# Side-chain preferences of a minibinder against a zinc-ribbon protein

## The starting interface

The starting design was a helical minibinder of 76 residues that laid its first two helices against a largely helical surface of its target, a zinc-ribbon domain-containing protein from Pseudomonadota. Nothing was assayed; all structures and effects on binding were predicted by a model.

Target sequence: MGGIGSGRCWRWDAKSTTNDYRSIDVRRWAREGFLEPGRLFGWQWSIDDETVASIQARSEPGRVRLIYRSRSHGDEWESLDYPVRLLTTPCHYGGHRTWFACPARGCGRRVAVLYGGRIFACRHCYQLAYPSQREKSFERSQRRVEKIQERLGWSADPELMYGQKPKGMHWRTYHRLVEEMEHWDRESGLGFMVYVAERFGGLEL

Starting binder sequence: SKEDEGYLQQFFWEIERLLNRGPRPNLKQAIEELNAYIAFSEWLLEEMEISEEDAERLRGYLAKLKAKRAWYRARQ

Here is the predicted structure of the unmutated complex.
């Protein structure tokens, strides 16, 4: 059971929810100097070392322009060229932090990451426009389990839930993290069962 | 569909995780969780068209779930 087939039955929709090849992160652009006014640069996304999409960007005072072509399935190519405002906030450690202002009409939310549909927008606007990209409740719970397992240094093997206490971690912290992980694991399993039962017409749990 | 085929394998994974968990101090919560898994397992055997190989696996898991529930019930 554990090694073949069953251990890969999918971190439910992991493959279909891999949206990282269509996002931009202002922190990377700022750190790498791309946001200096006057810079013109390309940005591309790759899957397995093959480029699957690219855009151009032009940094201007207080904003960055996104320049690319886009096509929905079956439609003609559309050229897009629009500004994304850049916002700054002070940090308590003495610098400043740069943000995108979401360019979606009526939004303007201050965010670090924009996701690419027809336009680049914050997660909220993007998920409103593309409901198939919504993460289900049980999937969120499972991701929380995985994050705690990573923090504990444990394998992501689906048949092994537990590992050893990290050296140097206080026992109280360890027990709290394990309890939190078990909470989210329970929520994930129950949420999954409710989701399937609702899809197929009615198990009362 | 592809989602339907994936649900059963994900459920087997969920059962393995539950069965590998150590004893729980909250006996009521543990029994309630096991009740949910048992009910869902019985529903799958009744409502989904699954291979005899997978049905045999699920019946084996169901027996293990019931045994673990009995273990907790004896300690109430």
């Amino acid at each position: 059971m554990g090694g073949i087939g069953s251990g890969r039955c999918w971190r439910w929709d992991a493959k279909s929810t891999t949206n990282d090849y269509r996002s931009i992160d202002v922190r990377r652009w700022a750190r790498e100097g791309f946001l200096e006014p006057g810079r013109l640069f390309g940005w591309q996304w790759s899957i397995d070392d093959e480029t699957v999409a690219s855009i151009q960007a032009r940094s201007e005072p207080g904003r960055v322009r996104l320049i690319y072509r886009s096509r929905s399935h079956g439609d003609e190519w559309e050229s897009l060229d629009y500004p994304v405002r850049l916002l700054t906030t002070p940090c308590h450690y003495g610098g400043h932090r740069t943000w995108f202002a979401c360019p979606a009409r009526g939004c303007g939310r201050r965010v670090a990451v924009l996701y690419g549909g027809r336009i680049f927008a914050c997660r909220h606007c993007y998920q409103l426009a593309y409901p198939s990209q919504r993460e289900k409740s049980f999937e969120r719970s499972q991701r929380r389990v995985e994050k705690i397992q990573e923090r504990l240094g444990w394998s992501a093997d689906p048949e092994l839930m537990y590992g050893q206490k990290p050296k140097g971690m206080h026992w109280r912290t360890y027990h709290r993290l394990v309890e939190e992980m078990e909470h989210w694991d329970r929520e994930s399993g129950l949420g999954f069962m409710v989701y399937v039962a609702e899809r197929f017409g009615g198990l009362e749990l | 569909s592809k989602e339907d085929e994936g649900y059963l394998q994900q459920f087997f994974w969920e059962i393995e995780r539950l069965l590998n968990r150590g004893p729980r101090p909250n006996l009521k919560q543990a029994i309630e969780e096991l009740n949910a898994y048992i009910a869902f397992s019985e529903w799958l055997l009744e409502e989904m068209e699954i291979s005899e190989e997978d049905a045999e696996r699920l019946r084996g898991y169901l027996a293990k779930l019931k045994a673990k529930r009995a273990w907790y019930r004896a300690r109430q």

The binder's Tyr7, Phe11, Tyr37, Phe40 and Trp43 covered a hydrophobic stretch of the target running from Phe192 to Leu203. Further along, binder Arg17 and Arg21 formed salt bridges with target Asp185, while Gln29 and Glu33 of the binder met target Arg186. All substitutions were made in the binder, and each design was compared with the parent sequence, the best one up to that point.

## The faces of helices 1 and 2

The substitution p.Tyr7Leu, in helix 1, was predicted to leave binding about the same. Tyrosine had packed broadly against the target and hydrogen-bonded to its Arg199, whereas leucine, in a shifted pose, reached only target Phe192 and Phe200. The contacts did not explain this tolerance. As after every neutral result, the parent sequence was retained.

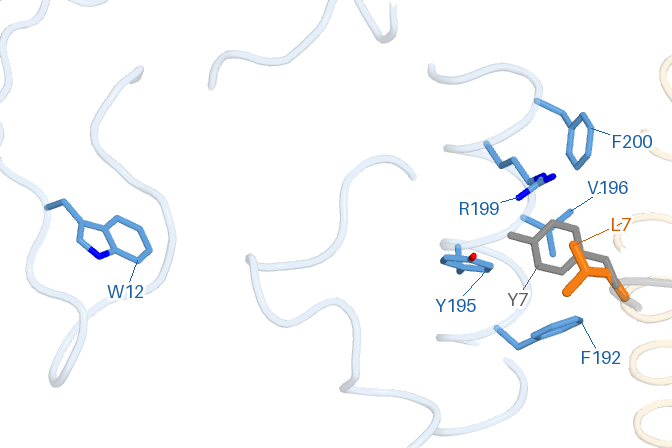
The site of p.Tyr7Leu, with the old side chain in gray, the new one in orange and target residues, including Phe192, Arg199 and Phe200, in blue. These views use one predicted model apiece and draw its polar contacts as dashes; the text goes by what most predictions agree on, which may be fewer bonds.

For p.Trp13Phe, the predicted effect was also neutral. The smaller ring lost tryptophan's contact with target Pro158, the pose shifted, and binder Arg21 left target Tyr162. Neither contact appeared essential.

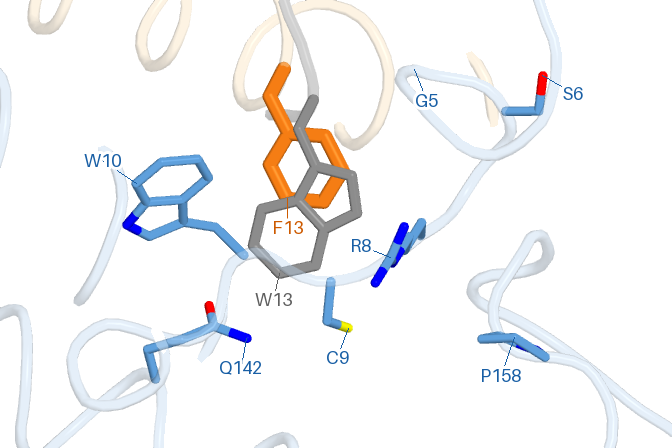
View of p.Trp13Phe near target Gln142 and Pro158.

A design combining p.Arg17Met, p.Phe40Met and p.Tyr61Phe was predicted to impair binding. It could not be placed reliably on the target. In the parent sequence, Arg17 had paired with target Asp185 and Phe40 had covered target Met193 and Val196, while Tyr61, in helix 3, made no lasting contact. Disturbing either interaction could have mattered, but no substitution could be singled out.

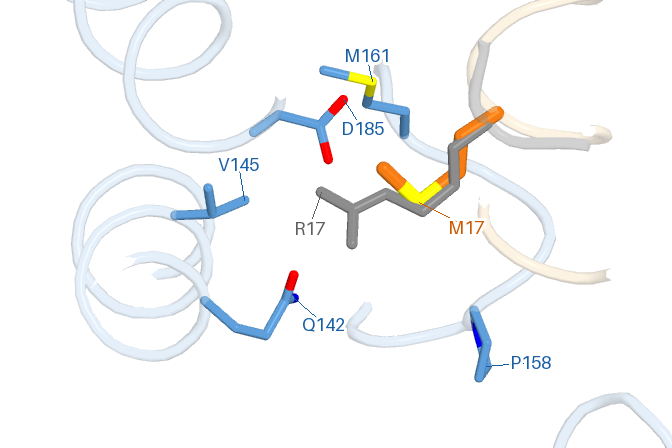
The substitution p.Arg17Met, superimposed on the parent pose, near target Met161 and Asp185.

## The loop after helix 1 and the adjoining helix 2

The loop substitution p.Gly22Arg was predicted to improve binding. Glycine had only grazed target Tyr162. In a shifted pose, arginine lay against that ring, made a backbone hydrogen bond to the same residue and formed a salt bridge with target Glu182. These gains apparently outweighed the departure of binder Arg21 from Tyr162, and this design became the parent sequence.

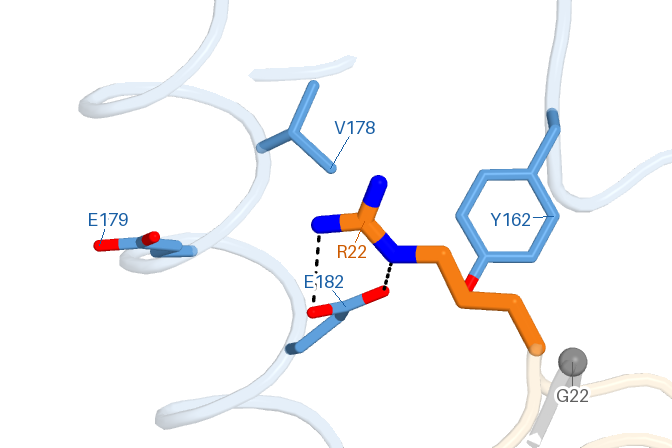
View of p.Gly22Arg near target Tyr162 and Glu182, with the old binder superimposed on the new pose.

In helix 2, p.Tyr37Met had a negative predicted effect. Tyrosine had rested on target Met193, whereas methionine met target Phe192 and Val196 with the binder in a different pose. The rigid ring may have helped to seat the helix in a way that a flexible chain could not.

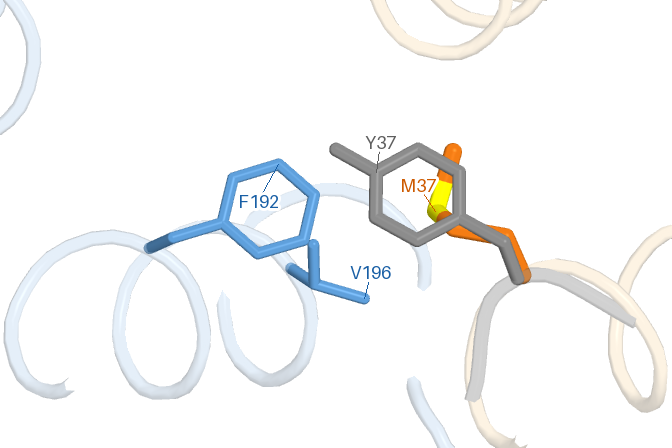
View of p.Tyr37Met near target Phe192 and Val196, with the old binder overlaid on the new pose.

Back in the loop, p.Arg22Pro was predicted to diminish binding. Proline still touched target Tyr162, but the hydrogen bond and the salt bridge to target Glu182 were gone, consistent with its lack of both a backbone NH and a charge. Binder Trp43 also lost target Ala197.

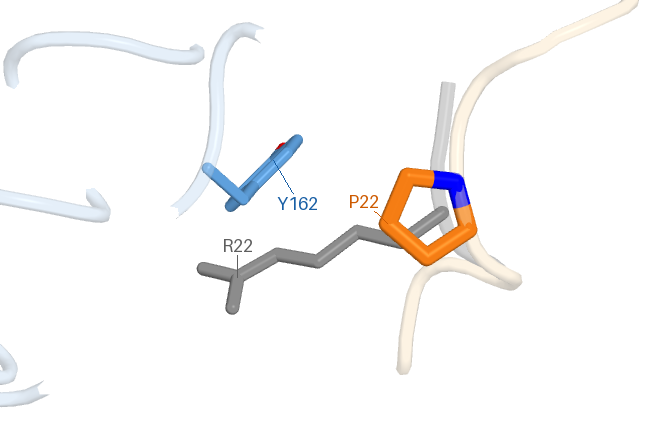
The substitution p.Arg22Pro beside target Tyr162, with the old binder placed on the new pose.

The predicted effect of p.Arg22Lys was negative as well. Lysine kept the charge and the packing against target Tyr162, yet made neither the hydrogen bond nor the salt bridge. A new hydrogen bond between binder Tyr7 and target Tyr195 did not compensate. Position 22 therefore seemed to need arginine's reach and flat guanidinium group in addition to its charge.

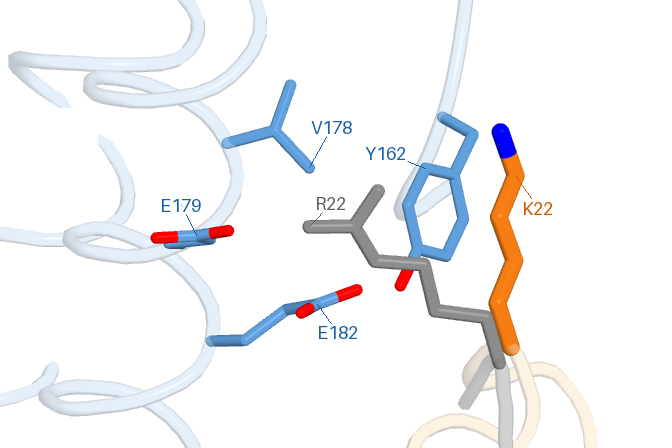
The site of p.Arg22Lys, with target Tyr162 and Glu182.

Together, p.Arg22Tyr, p.Phe40Gly and p.Asp54Asn were predicted to impair binding severely. No dependable pose emerged. The design removed both the arginine paired with target Glu182 and the ring covering target Met193, Val196 and Leu205, and glycine may also have destabilized helix 2. Binder Asp54, in helix 3, had made no stable contact, but the individual contributions remained unresolved.

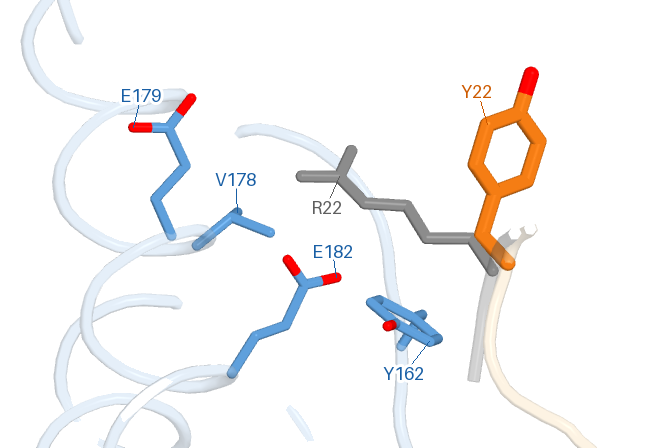
The substitution p.Arg22Tyr, overlaid on the parent pose, near target Tyr162 and Glu182.

## Helix 1 and the edges of the hydrophobic patch

With p.Phe11Leu, predicted binding was essentially unchanged. Phenylalanine had packed against target Phe192 and Met193, whereas leucine merely brushed Phe192. The pose shifted and brought binder Tyr37 onto target Gly189, which may have offset the loss.

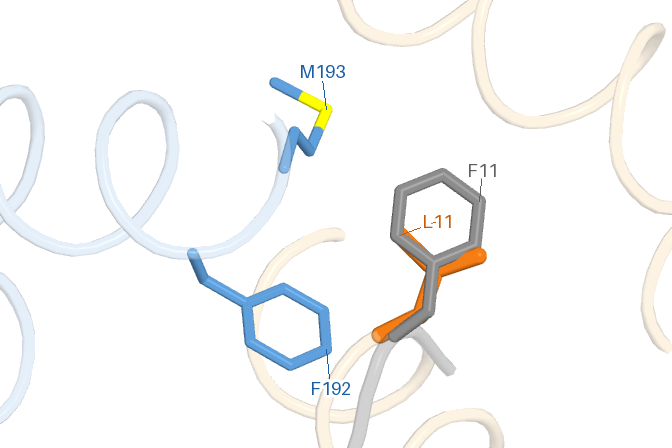
View of p.Phe11Leu with target Phe192 and Met193.

One helical turn along, p.Glu14Tyr was predicted to boost binding greatly. Glutamate had held a negative charge close to target Asp185. Tyrosine instead hydrogen-bonded to target Ser188 and lay against that residue and its neighbors Gly189 and Phe192. The benefit probably came from relieving repulsion while adding packing, although binder Trp43 lost target Ala197. This design became the parent sequence.

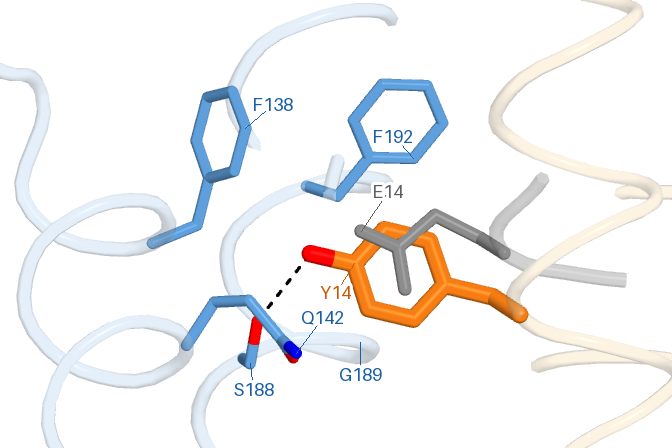
The site of p.Glu14Tyr, with target Ser188, Gly189 and Phe192.

The combination of p.Lys2Leu, p.Glu16Ile and p.Trp43Val had a neutral predicted effect. Position 2 lost a salt bridge to target Asp48, while position 16 exchanged a like-charge approach to target Glu159 for packing against it. Valine kept tryptophan's contact with target Leu203 and traded target Phe200 and Gly202 for Leu205. Gains and losses, here and elsewhere, may have cancelled.

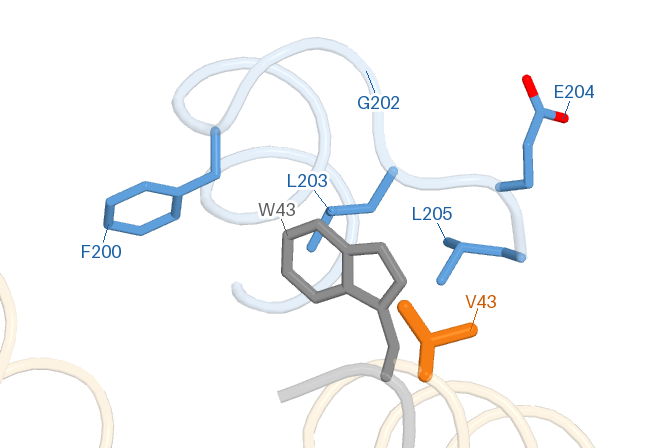
View of p.Trp43Val among target Phe200, Leu203 and Leu205.

The substitution p.Arg17Ala was predicted to diminish binding. Arginine had bridged to target Asp185 and lain against target Pro158 and Met161, whereas alanine scarcely reached this surface. The pose shifted, and binder Tyr7 lost packing against target Phe192, Tyr195 and Arg199, suggesting that the arginine helped to hold the whole helix in place.

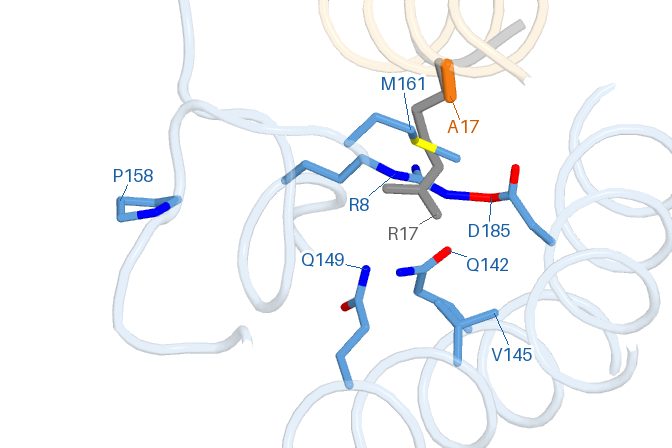
The site of p.Arg17Ala, with target Pro158, Met161 and Asp185.

## The amino terminus, helix 2 and the loop

Predicted binding stayed about level with p.Asp4Met. Both side chains packed against target Phe200. Binder Glu3 gained contact with that ring and binder Trp43 regained target Ala197, but these additions apparently counted for little.

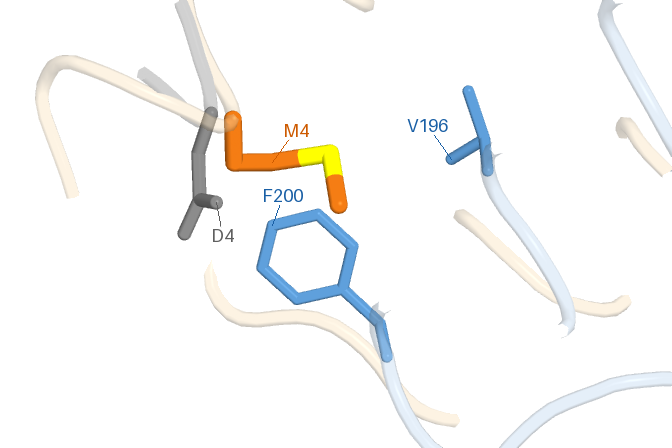
View of p.Asp4Met beside target Val196 and Phe200.

For p.Tyr37Val, the predicted effect was negative. Valine still met target Met193, but the pose shifted, and binder Glu3, Asp4 and Tyr7 lost contacts with target Arg199, Phe200 and Val196, respectively. As with methionine, a hydrophobic side chain alone seemed insufficient to preserve the binder's seating.

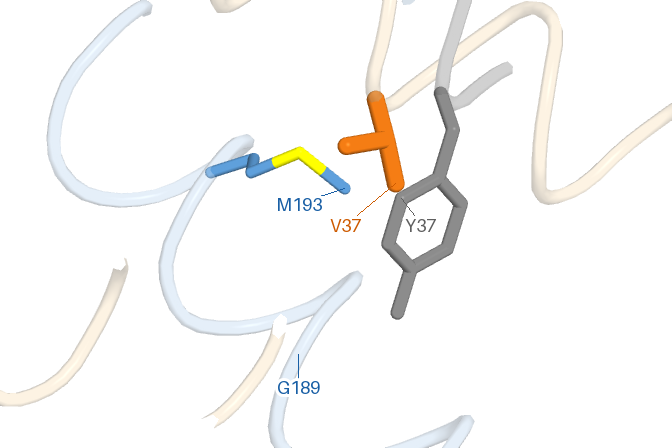
The site of p.Tyr37Val, with target Gly189 and Met193.

A design carrying p.Glu3Gln, p.Asp4Met and p.Arg24Asn was predicted to improve binding. Binder Gln3 replaced a salt bridge to target Arg199 with a hydrogen bond, and Met4 lay against target Phe200. In the binder's loop, Asn24 gave up a salt bridge to target Glu182 but removed a positive charge near target Arg186. Since p.Asp4Met alone had been neutral, the gain presumably required at least one of the other substitutions. All three were carried forward.

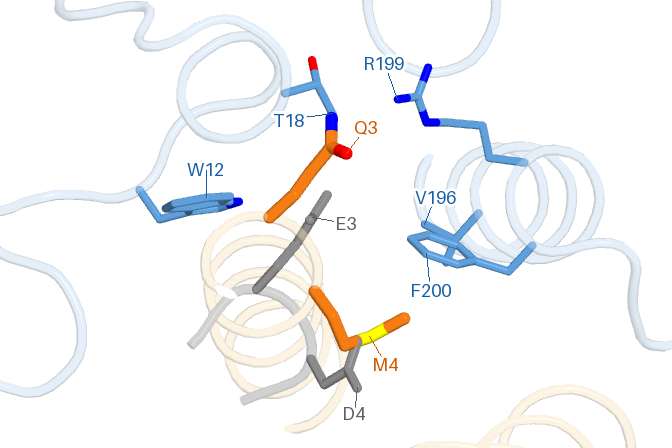
The substitutions p.Glu3Gln and p.Asp4Met near target Trp12, Arg199 and Phe200.

The substitution p.Gly6Ile made no appreciable difference to predicted binding. Neither residue engaged the target consistently, and the loss of contact between binder Phe40 and target Leu205 carried no evident cost. The parent sequence was retained.

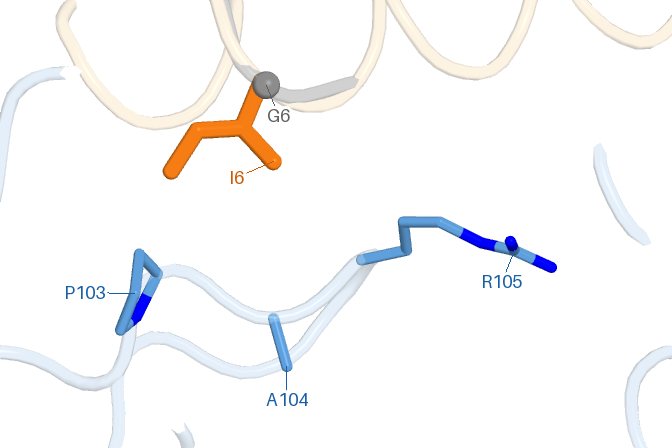
View of p.Gly6Ile with target Pro103, Ala104 and Arg105, the old binder superimposed on the new pose.

## The interface as a whole

The best design carried p.Glu3Gln, p.Asp4Met, p.Glu14Tyr, p.Gly22Arg and p.Arg24Asn. Its interface was modelled with confidence, and it was predicted to bind far better than the starting design.

Final binder sequence: SKQMEGYLQQFFWYIERLLNRRPNPNLKQAIEELNAYIAFSEWLLEEMEISEEDAERLRGYLAKLKAKRAWYRARQ

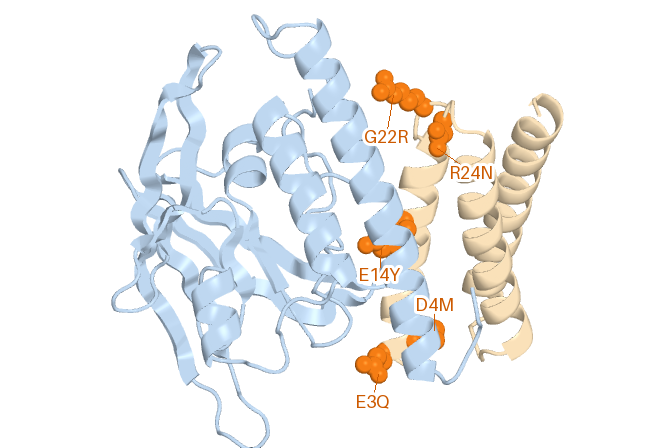
The final complex, with the target in pale blue, the binder in pale orange and side chains differing from the start as orange spheres.

The predictions favored a binder that covered the target's hydrophobic stretch and respected the charges beside it. The clearest preferences were for tyrosine at position 14, against target Ser188, Gly189 and Phe192; arginine at 17, facing target Asp185; arginine at 22, spanning target Tyr162 and Glu182; and tyrosine at 37, on target Met193. Uncharged residues at 3, 4 and 24 were favored as a group. Keeping binder Phe40 appeared prudent, although it was never changed alone, whereas positions 6, 7, 11 and 13 tolerated the replacements tried. The predictions argued against an acidic residue at 14, truncation at 17, glycine, proline or lysine at 22, and methionine or valine at 37.